User: What surface does this minibinder cover on its target, an AH domain-containing protein from Neoptera?

Target: MNACSHTSDAYSGTAYDRWVEQRGIDAPNKSTIAKMQHHYWVTKQTVFRKLGKKDDECVVASDAELDAKLELFRSIQDSCLDLQRIIDKYQERLCNLAQEENAMGRFLKEAGRTDKTRAGKMMTAVGKSLSYSGQQRLTLRVPLLRLYQEVETFRFRAISDTLQNVTSMEKVRTEYRASLSWMKNVSQELDPDTYKQLERFRKVQGQVRRSKAHFDKLKLDCLQKVDLLAAARCNMFSHALILYQNSLLQFAEKACKTFNTVASNFKGYQHYEFSVVKELIEPSLKLSEQVNNPDETQKGQEETEDDNKDKLAVQ

Starting binder: GELPIIEDMTMFFNRMVDNGGDPEPAARFASNISKFVDRVLRTSDDEDEKAYVRELRRQVRARQ

Here is the predicted structure of the unmutated complex.
């Protein structure tokens, strides 16, 4: 099932070739003059494109499929560049966060070493966990760099290779469109009773046929290359992102374990209680003058919490 | 001969009409197509060729 025939497309050339062969018409001139005329039209078309002029719609073949694939190609280029820029910022901010975690961890460890209260033990534990988490966070730099390098390799090899094909195809497309412009201009003023004009037109038709065949081949190559590039990007991302995600998971598991240890060690931490306020009305006792050493109900400077240590005054 | 010329002119005419541009260039192509069709009808011995160019001319005239 093939058949891309298109009634509004450029000349196919088959009937012309058969007719020339059958009649033994004078062979076309040496092609020098036709090459010079074609070069003029290629140069004119190239200058118009560089000046931003739109192509004459009569010479623009139906290129919607090609234009859509070229747009896909540009999107692939842009997304890879954008991701690399994002990874650079991500790595920078990840390092900054780890540095602040280390700084807070060092501060809390030192403050906890010199504070002999329950808060000192908490400071030391939290400080150690922050220092550990910061150091573990820095290990994520390696898989981020690996992800960046995978994208860079894809850009340098796969995207660059496809870009070469796109660039060659666009050059040949300009040559084909130039030959169509040449043929359009000759055909506008063609007189069927003037053999030199007919001979000139037939040479232009030959150039159009050759240019179309070359463009069609490169166009098909580009369409296929862009599709393959899209599939290759999917495979590259699936592989590289899984590796990064696994590293991130390992970091998160280590951090979670560390934080859980600190939280478990301080479950039931009793807040320093001021008994002045309320309601001090009720020593709920029981009893309670308990026995924690009834003869020493007070202990000088070590008291931070003592929750309520006077009870027995209470003795 | 002229058949490839008529086909290429018809292609440009159809694109001009499809794009909705200035009608004067399209009318010029239609006139040239008729001239080449008339020449084929005068000079060709191939009845299939003649029928084909008549059909091309009909299609062009239907879009004028």
């Amino acid at each position: 099932m093939n058949a891309c025939s298109h009634t509004s497309d450029a000349y196919s050339g088959t009937a012309y070739d058969r007719w020339v062969e059958q009649r033994g018409i004078d062979a076309p001139n040496k092609s020098t003059i036709a090459k010079m005329q074609h070069h003029y039209w290629v140069t004119k078309q190239t200058v118009f494109r560089k000046l931003g002029k739109k192509d004459d719609e009569c010479v623009v073949a139906s290129d919607a499929e090609l234009d859509a694939k070229l747009e896909l190609f540009r999107s692939i280029q842009d997304s890879c560049l954008d991701l690399q820029r994002i990874i650079d910022k991500y790595q920078e901010r990840l390092c900054n966060l780890a540095q602040e975690e280390n700084a807070m961890g060092r501060f809390l460890k030192e403050a906890g070493r010199t504070d002999k209260t329950r808060a000192g033990k908490m400071m030391t534990a939290v400080g150690k966990s922050l220092s550990y988490s910061g150091q573990q966070r820095l290990t994520l730099r390696v898989p981020l760099l690996r992800l960046y390098q995978e994208v860079e390799t894809f850009r340098f090899r796969a995207i660059s290779d496809t870009l070469q094909n796109v660039t060659s195809m666009e050059k040949v497309r300009t040559e084909y469109r130039a030959s169509l412009s040449w043929m359009k201009n000759v055909s506008q003023e063609l007189d069927p009773d003037t053999y030199k004009q007919l001979e000139r037109f037939r040479k232009v038709q030959g150039q159009v046929r050759r240019s179309k065949a070359h463009f069609d081949k490169l166009k098909l190559d580009c369409l296929q290359k862009v599709d393959l590039l899209a599939a290759a990007r999917c495979n590259m991302f699936s592989h590289a992102l899984i590796l990064y995600q696994n590293s991130l998971l390992q970091f998160a598991e280590k951090a979670c374990k560390t934080f859980n240890t600190v939280a478990s060690n301080f479950k039931g931490y009793q807040h320093y209680e001021f008994s002045v306020v309320k309601e001090l009305i009720e020593p709920s006792l029981k009893l309670s003058e308990q026995v924690n050493n009834p003869d020493e109900t007070q202990k000088g400077q070590e008291e931070t919490e003592d929750d309520n240590k006077d009870k027995l005054a209470v003795q | 001969g002229e058949l490839p010329i008529i086909e290429d002119m018809t292609m440009f005419f159809n694109r001009m009409v499809d794009n909705g541009g200035d009608p004067e260039p399209a009318a010029r192509f239609a006139s040239n197509i008729s001239k080449f069709v008339d020449r084929v009808l005068r000079t060709s011995d191939d009845e299939d060729e003649k029928a084909y160019v008549r059909e091309l001319r009909r299609q062009v005239r239907a879009r004028q």

Advisor: It covers a mostly helical patch from target M183 to Q205, along with target E57, C58 and Y11. The 64-residue binder uses its first two helices, setting I5, F12, F29 and F36 against the target, with polar contacts alongside. All structures and binding outcomes here are predictions drawn from a modelled interface, not measurements.

User: What does P25E, in the binder's second helix, do?

Advisor: It is favored by the calculation. Proline has no steady partner, whereas glutamate, in a shifted pose, forms a salt bridge with target K184 and a hydrogen bond to target Q188. These likely outweigh the contact lost between binder D8 and target Y11. This mutant becomes the template, the best design so far, on which further mutations are made.

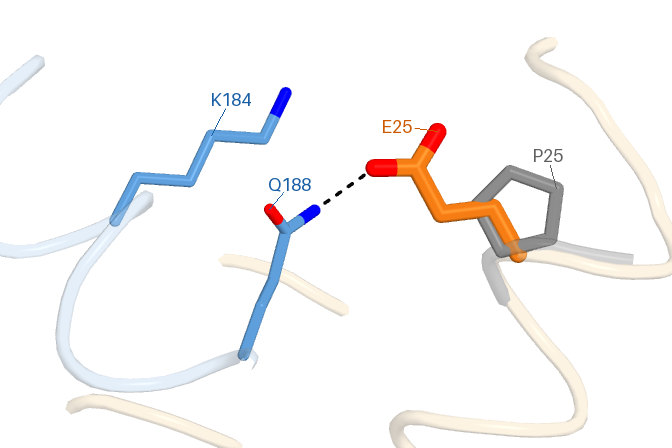
P25E near target K184 and Q188, with the old side chain gray, the new one orange and target residues blue. Dashes in these pictures mark polar contacts in a single prediction; a bond that most other predictions lack is treated as absent in the text.

User: And D18E, in the first helix?

Advisor: The modelled interaction is about the same. The pose moves, but neither acid holds on to the target, so the extra length seems to offer nothing. The template keeps D18.

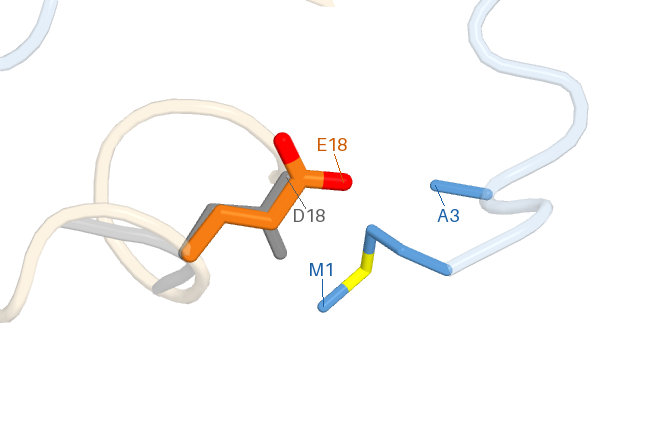
D18E with target M1 and A3.

User: What about F36Y, in the second helix?

Advisor: It is predicted to be harmful, so F36 stays. Phenylalanine rests against target L190 and P192, and an added hydroxyl may be too polar or bulky there. That is tentative, because the mutant cannot be placed reliably.

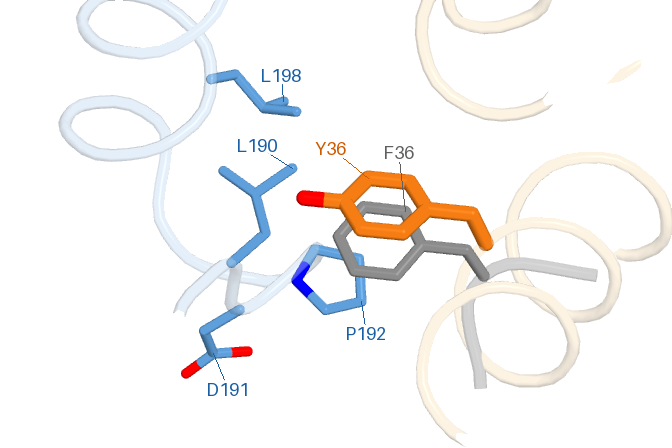
F36Y with target L190, P192 and L198.

User: How does R15H, in the first helix, fare?

Advisor: The calculation disfavors it, and R15 remains. Arginine only grazes target E57, C58 and L180, and the mutant's pose is uncertain, so contacts explain little. Arginine's reach and positive charge may suit this acidic stretch.

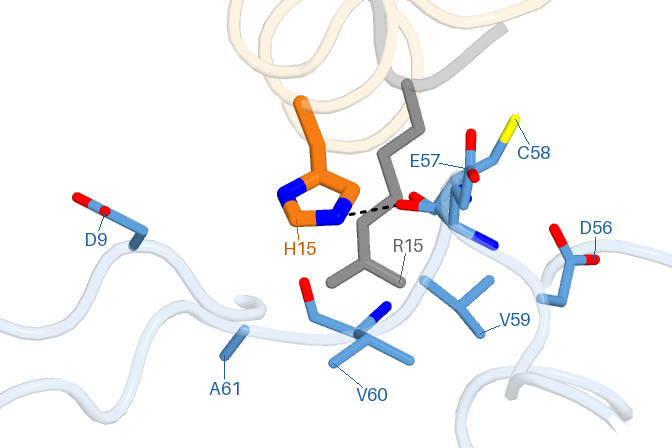
R15H with target residues including E57, C58 and V59.

User: What happens with D8I, also in the first helix?

Advisor: It is predicted to be harmless but no help, and is not kept. Aspartate touches target M183 and F201 and hydrogen-bonds to target Q205. Isoleucine, in an altered pose, lies against all three, so nonpolar packing may make up for the missing bond.

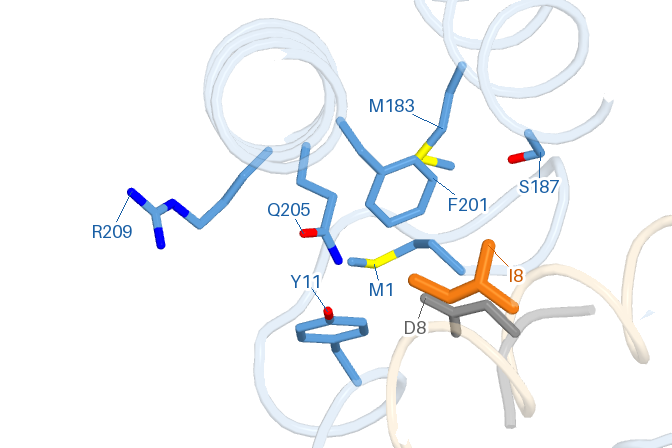
D8I with target M183, F201 and Q205.

User: Does D18N change anything?

Advisor: The calculation is indifferent. Removing the charge still leaves this position without a lasting partner. The binder shifts and its N32 gains a hydrogen bond to the backbone of target S187, with no evident benefit. The template stands.

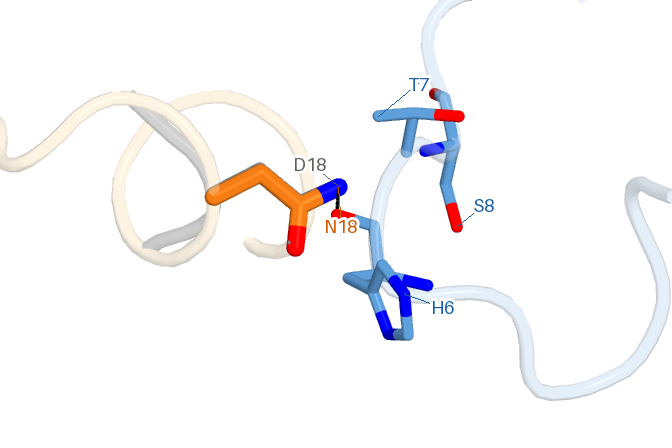
D18N with target H6, T7 and S8.

User: And D48S, in the third helix?

Advisor: Predicted binding holds level, and D48 stays. Neither side chain engages the target, which probably explains it, although binder D8 regains its contact with target Y11.

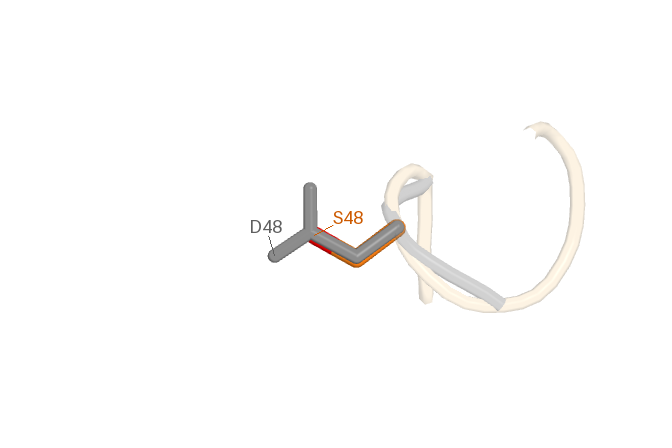
D48S, with no target residue close enough to draw.

User: What about G1M, at the binder's N-terminus?

Advisor: It comes out neutral and is not carried forward. Glycine just brushes target R202, while methionine settles against it as the pose changes. A contact made from a flexible chain end may be worth little.

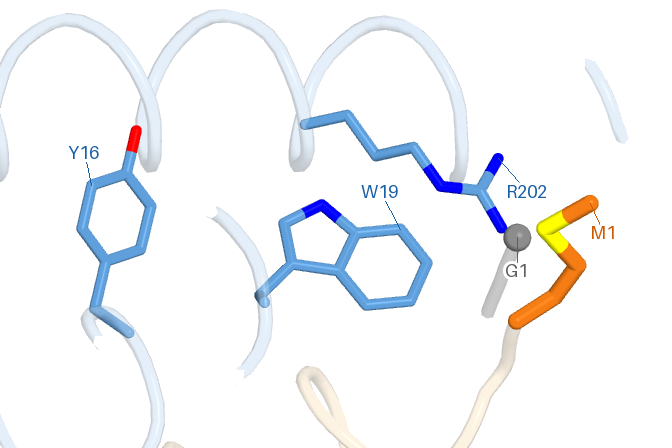
G1M with target Y16, W19 and R202.

User: How about N14F, in the first helix?

Advisor: The modelled interaction gets neither stronger nor weaker. Despite a change of pose, the ring finds no consistent partner, just like asparagine, so the added hydrophobic surface appears unused. N14 stays.

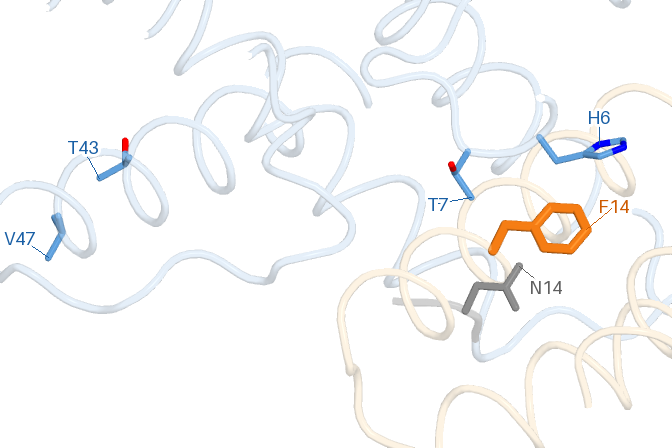
N14F with target H6, T7, T43 and V47.

User: What does D8F do?

Advisor: It is disfavored by the calculation and dropped. The binder shifts, and the ring keeps the contacts with target M183 and F201 and reaches target Y11, but the hydrogen bond to target Q205 goes. Isoleucine gives up that bond without penalty, so the likelier cause is the ring's bulk, or losing touch with target Q205 altogether.

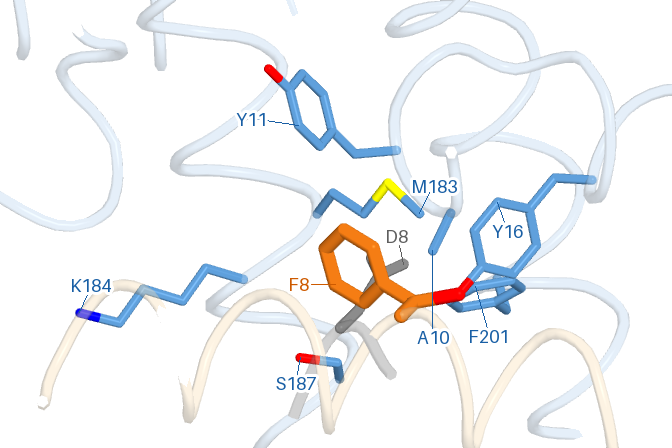
D8F with target Y11, M183 and F201.

User: And F29I, in the second helix?

Advisor: The modelled interaction gets stronger. Phenylalanine lies on target K184 and Q188, and isoleucine on target S187 and Q188. In the new pose, binder M9 meets target F201, while binder F12 touches target V59 and binder R15 hydrogen-bonds to that valine's backbone. Binder E25 loses its bond to target Q188. The smaller side chain may let the first helix seat better. The template now carries P25E and F29I.

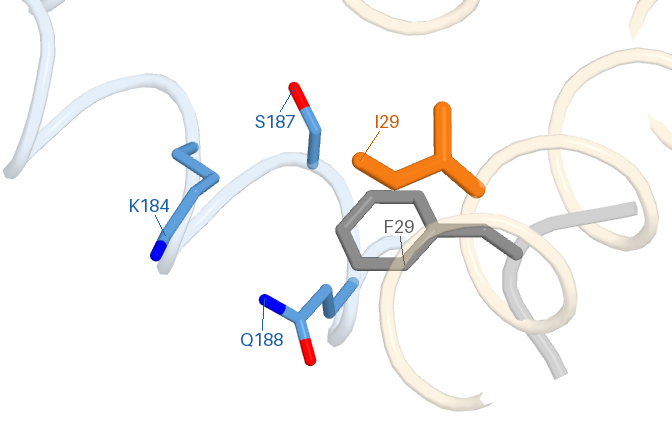
F29I with target K184, S187 and Q188.

User: What about R39H, further along that helix?

Advisor: It makes no appreciable predicted difference, so R39 stays. Histidine keeps arginine's contact with target P192 but not its salt bridge to target D193. Elsewhere, binder F36 picks up target D191 and binder D8 leaves target M183. The salt bridge seems dispensable.

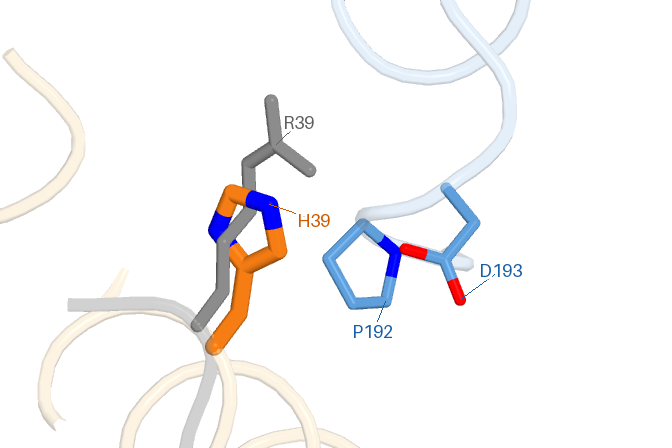
R39H with target P192 and D193.

User: How does P4H, early in the first helix, turn out?

Advisor: The modelled interaction weakens, and the template keeps P4. The proline's backbone hydrogen-bonds to target Q205, whereas histidine merely skims target A15 and Q205. Binder D8 also stops packing against that glutamine. Proline's rigidity may hold the start of the helix in position.

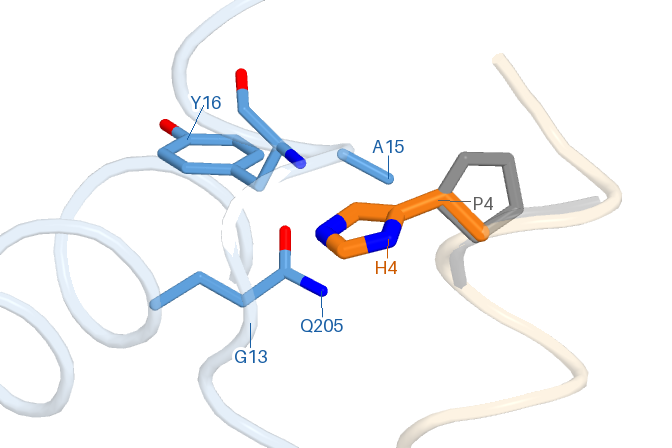
P4H with target A15, Y16 and Q205.

User: And F36M?

Advisor: It is predicted to be helpful and joins P25E and F29I in the template. Methionine touches target L190, P192 and L198, as phenylalanine does, while binder F12 and R15 lose their hold on target V59. The contacts alone therefore don't explain the gain. A flexible nonpolar chain may fit this patch better than a rigid ring, which would also agree with the tyrosine result.

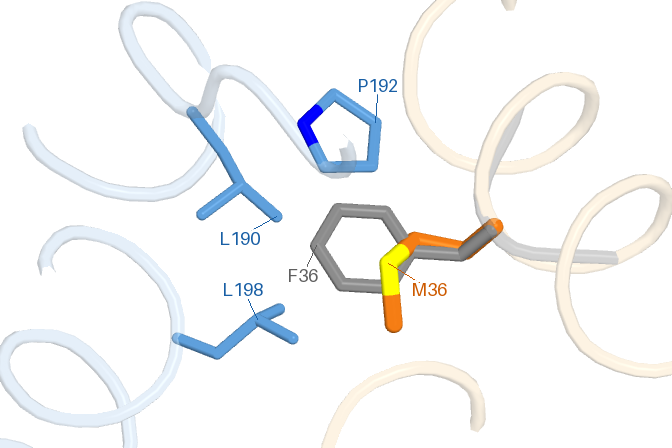
F36M with target L190, P192 and L198.

User: What does R39K do?

Advisor: The calculation rates it about equal, and it is not adopted. Like arginine in this template, lysine hydrogen-bonds to the backbone of target P192, so one long cation apparently substitutes for another. It also leans on that proline, and binder F12 regains target V59, without clear advantage.

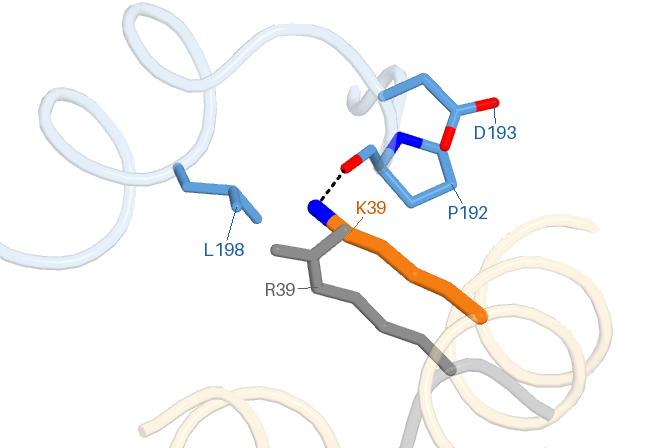
R39K with target P192, D193 and L198.

User: What about R39H on the template that has M36?

Advisor: Again it is predicted to be harmless, with no gain. Histidine trades the hydrogen bond to the backbone of target P192 for packing against that residue, suggesting a tolerant position. R39 remains.

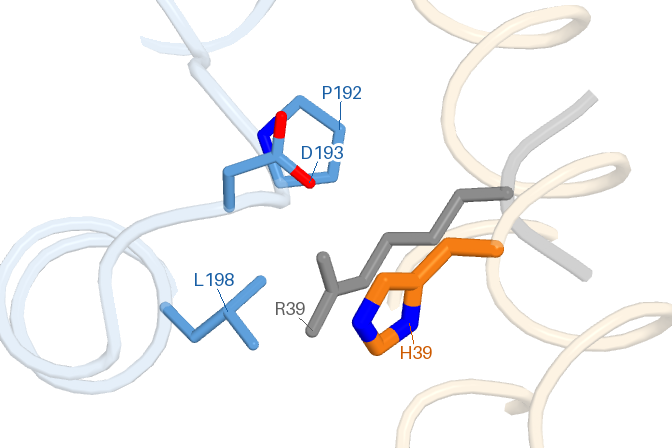
R39H with target P192, D193 and L198.

User: And F12I, in the first helix?

Advisor: The calculation favors it, and it enters the template. Both side chains contact target M183 and K184, but isoleucine meets target V59 in place of L180. Binder R15 recovers its packing and backbone hydrogen bond with target V59, and binder N19 bonds to the backbone of target C58. A more compact hydrophobic residue plausibly lets this target segment approach.

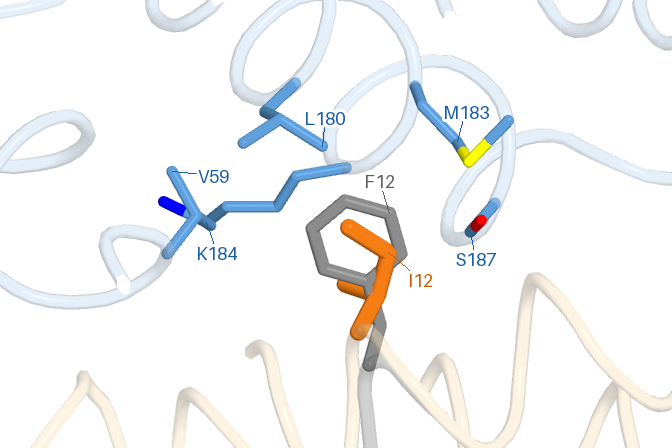
F12I with target V59, L180, M183 and K184.

User: Which design is best overall?

Advisor: The mutant combining P25E, F29I, F36M and F12I. It is predicted to bind far better than the starting design, and its interface is modelled with confidence.

Its sequence: GELPIIEDMTMIFNRMVDNGGDPEEAARIASNISKMVDRVLRTSDDEDEKAYVRELRRQVRARQ

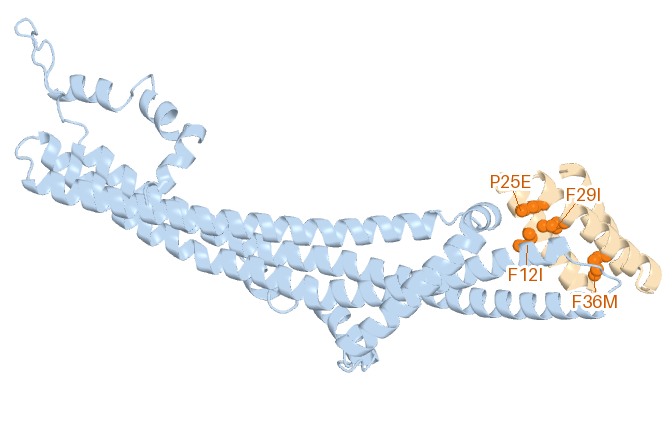
The whole final complex, with the target pale blue, the binder pale orange and side chains that differ from the start as orange spheres.

User: So what does this target want from a binder?

Advisor: The predictions favor medium-sized aliphatic side chains over phenylalanine at three binder positions: I12 against target V59, M183 and K184, I29 against target S187 and Q188, and M36 against target L190, P192 and L198. Binder I5 and M9, neither of them varied, extend the packing to target F201.

Around this core, they favor a binder glutamate at 25 to pair with target K184, proline at 4 for the backbone bond to target Q205, and arginine at 15 to reach target V59. Binder position 8 accepts aspartate or isoleucine, and 39 accepts arginine, lysine or histidine.

On the binder, they advise against tyrosine at 36, phenylalanine at 8 and histidine at 4 or 15, and show no benefit from the mutations at 1, 14, 18 and 48, which lie at the edge of the interface or outside it.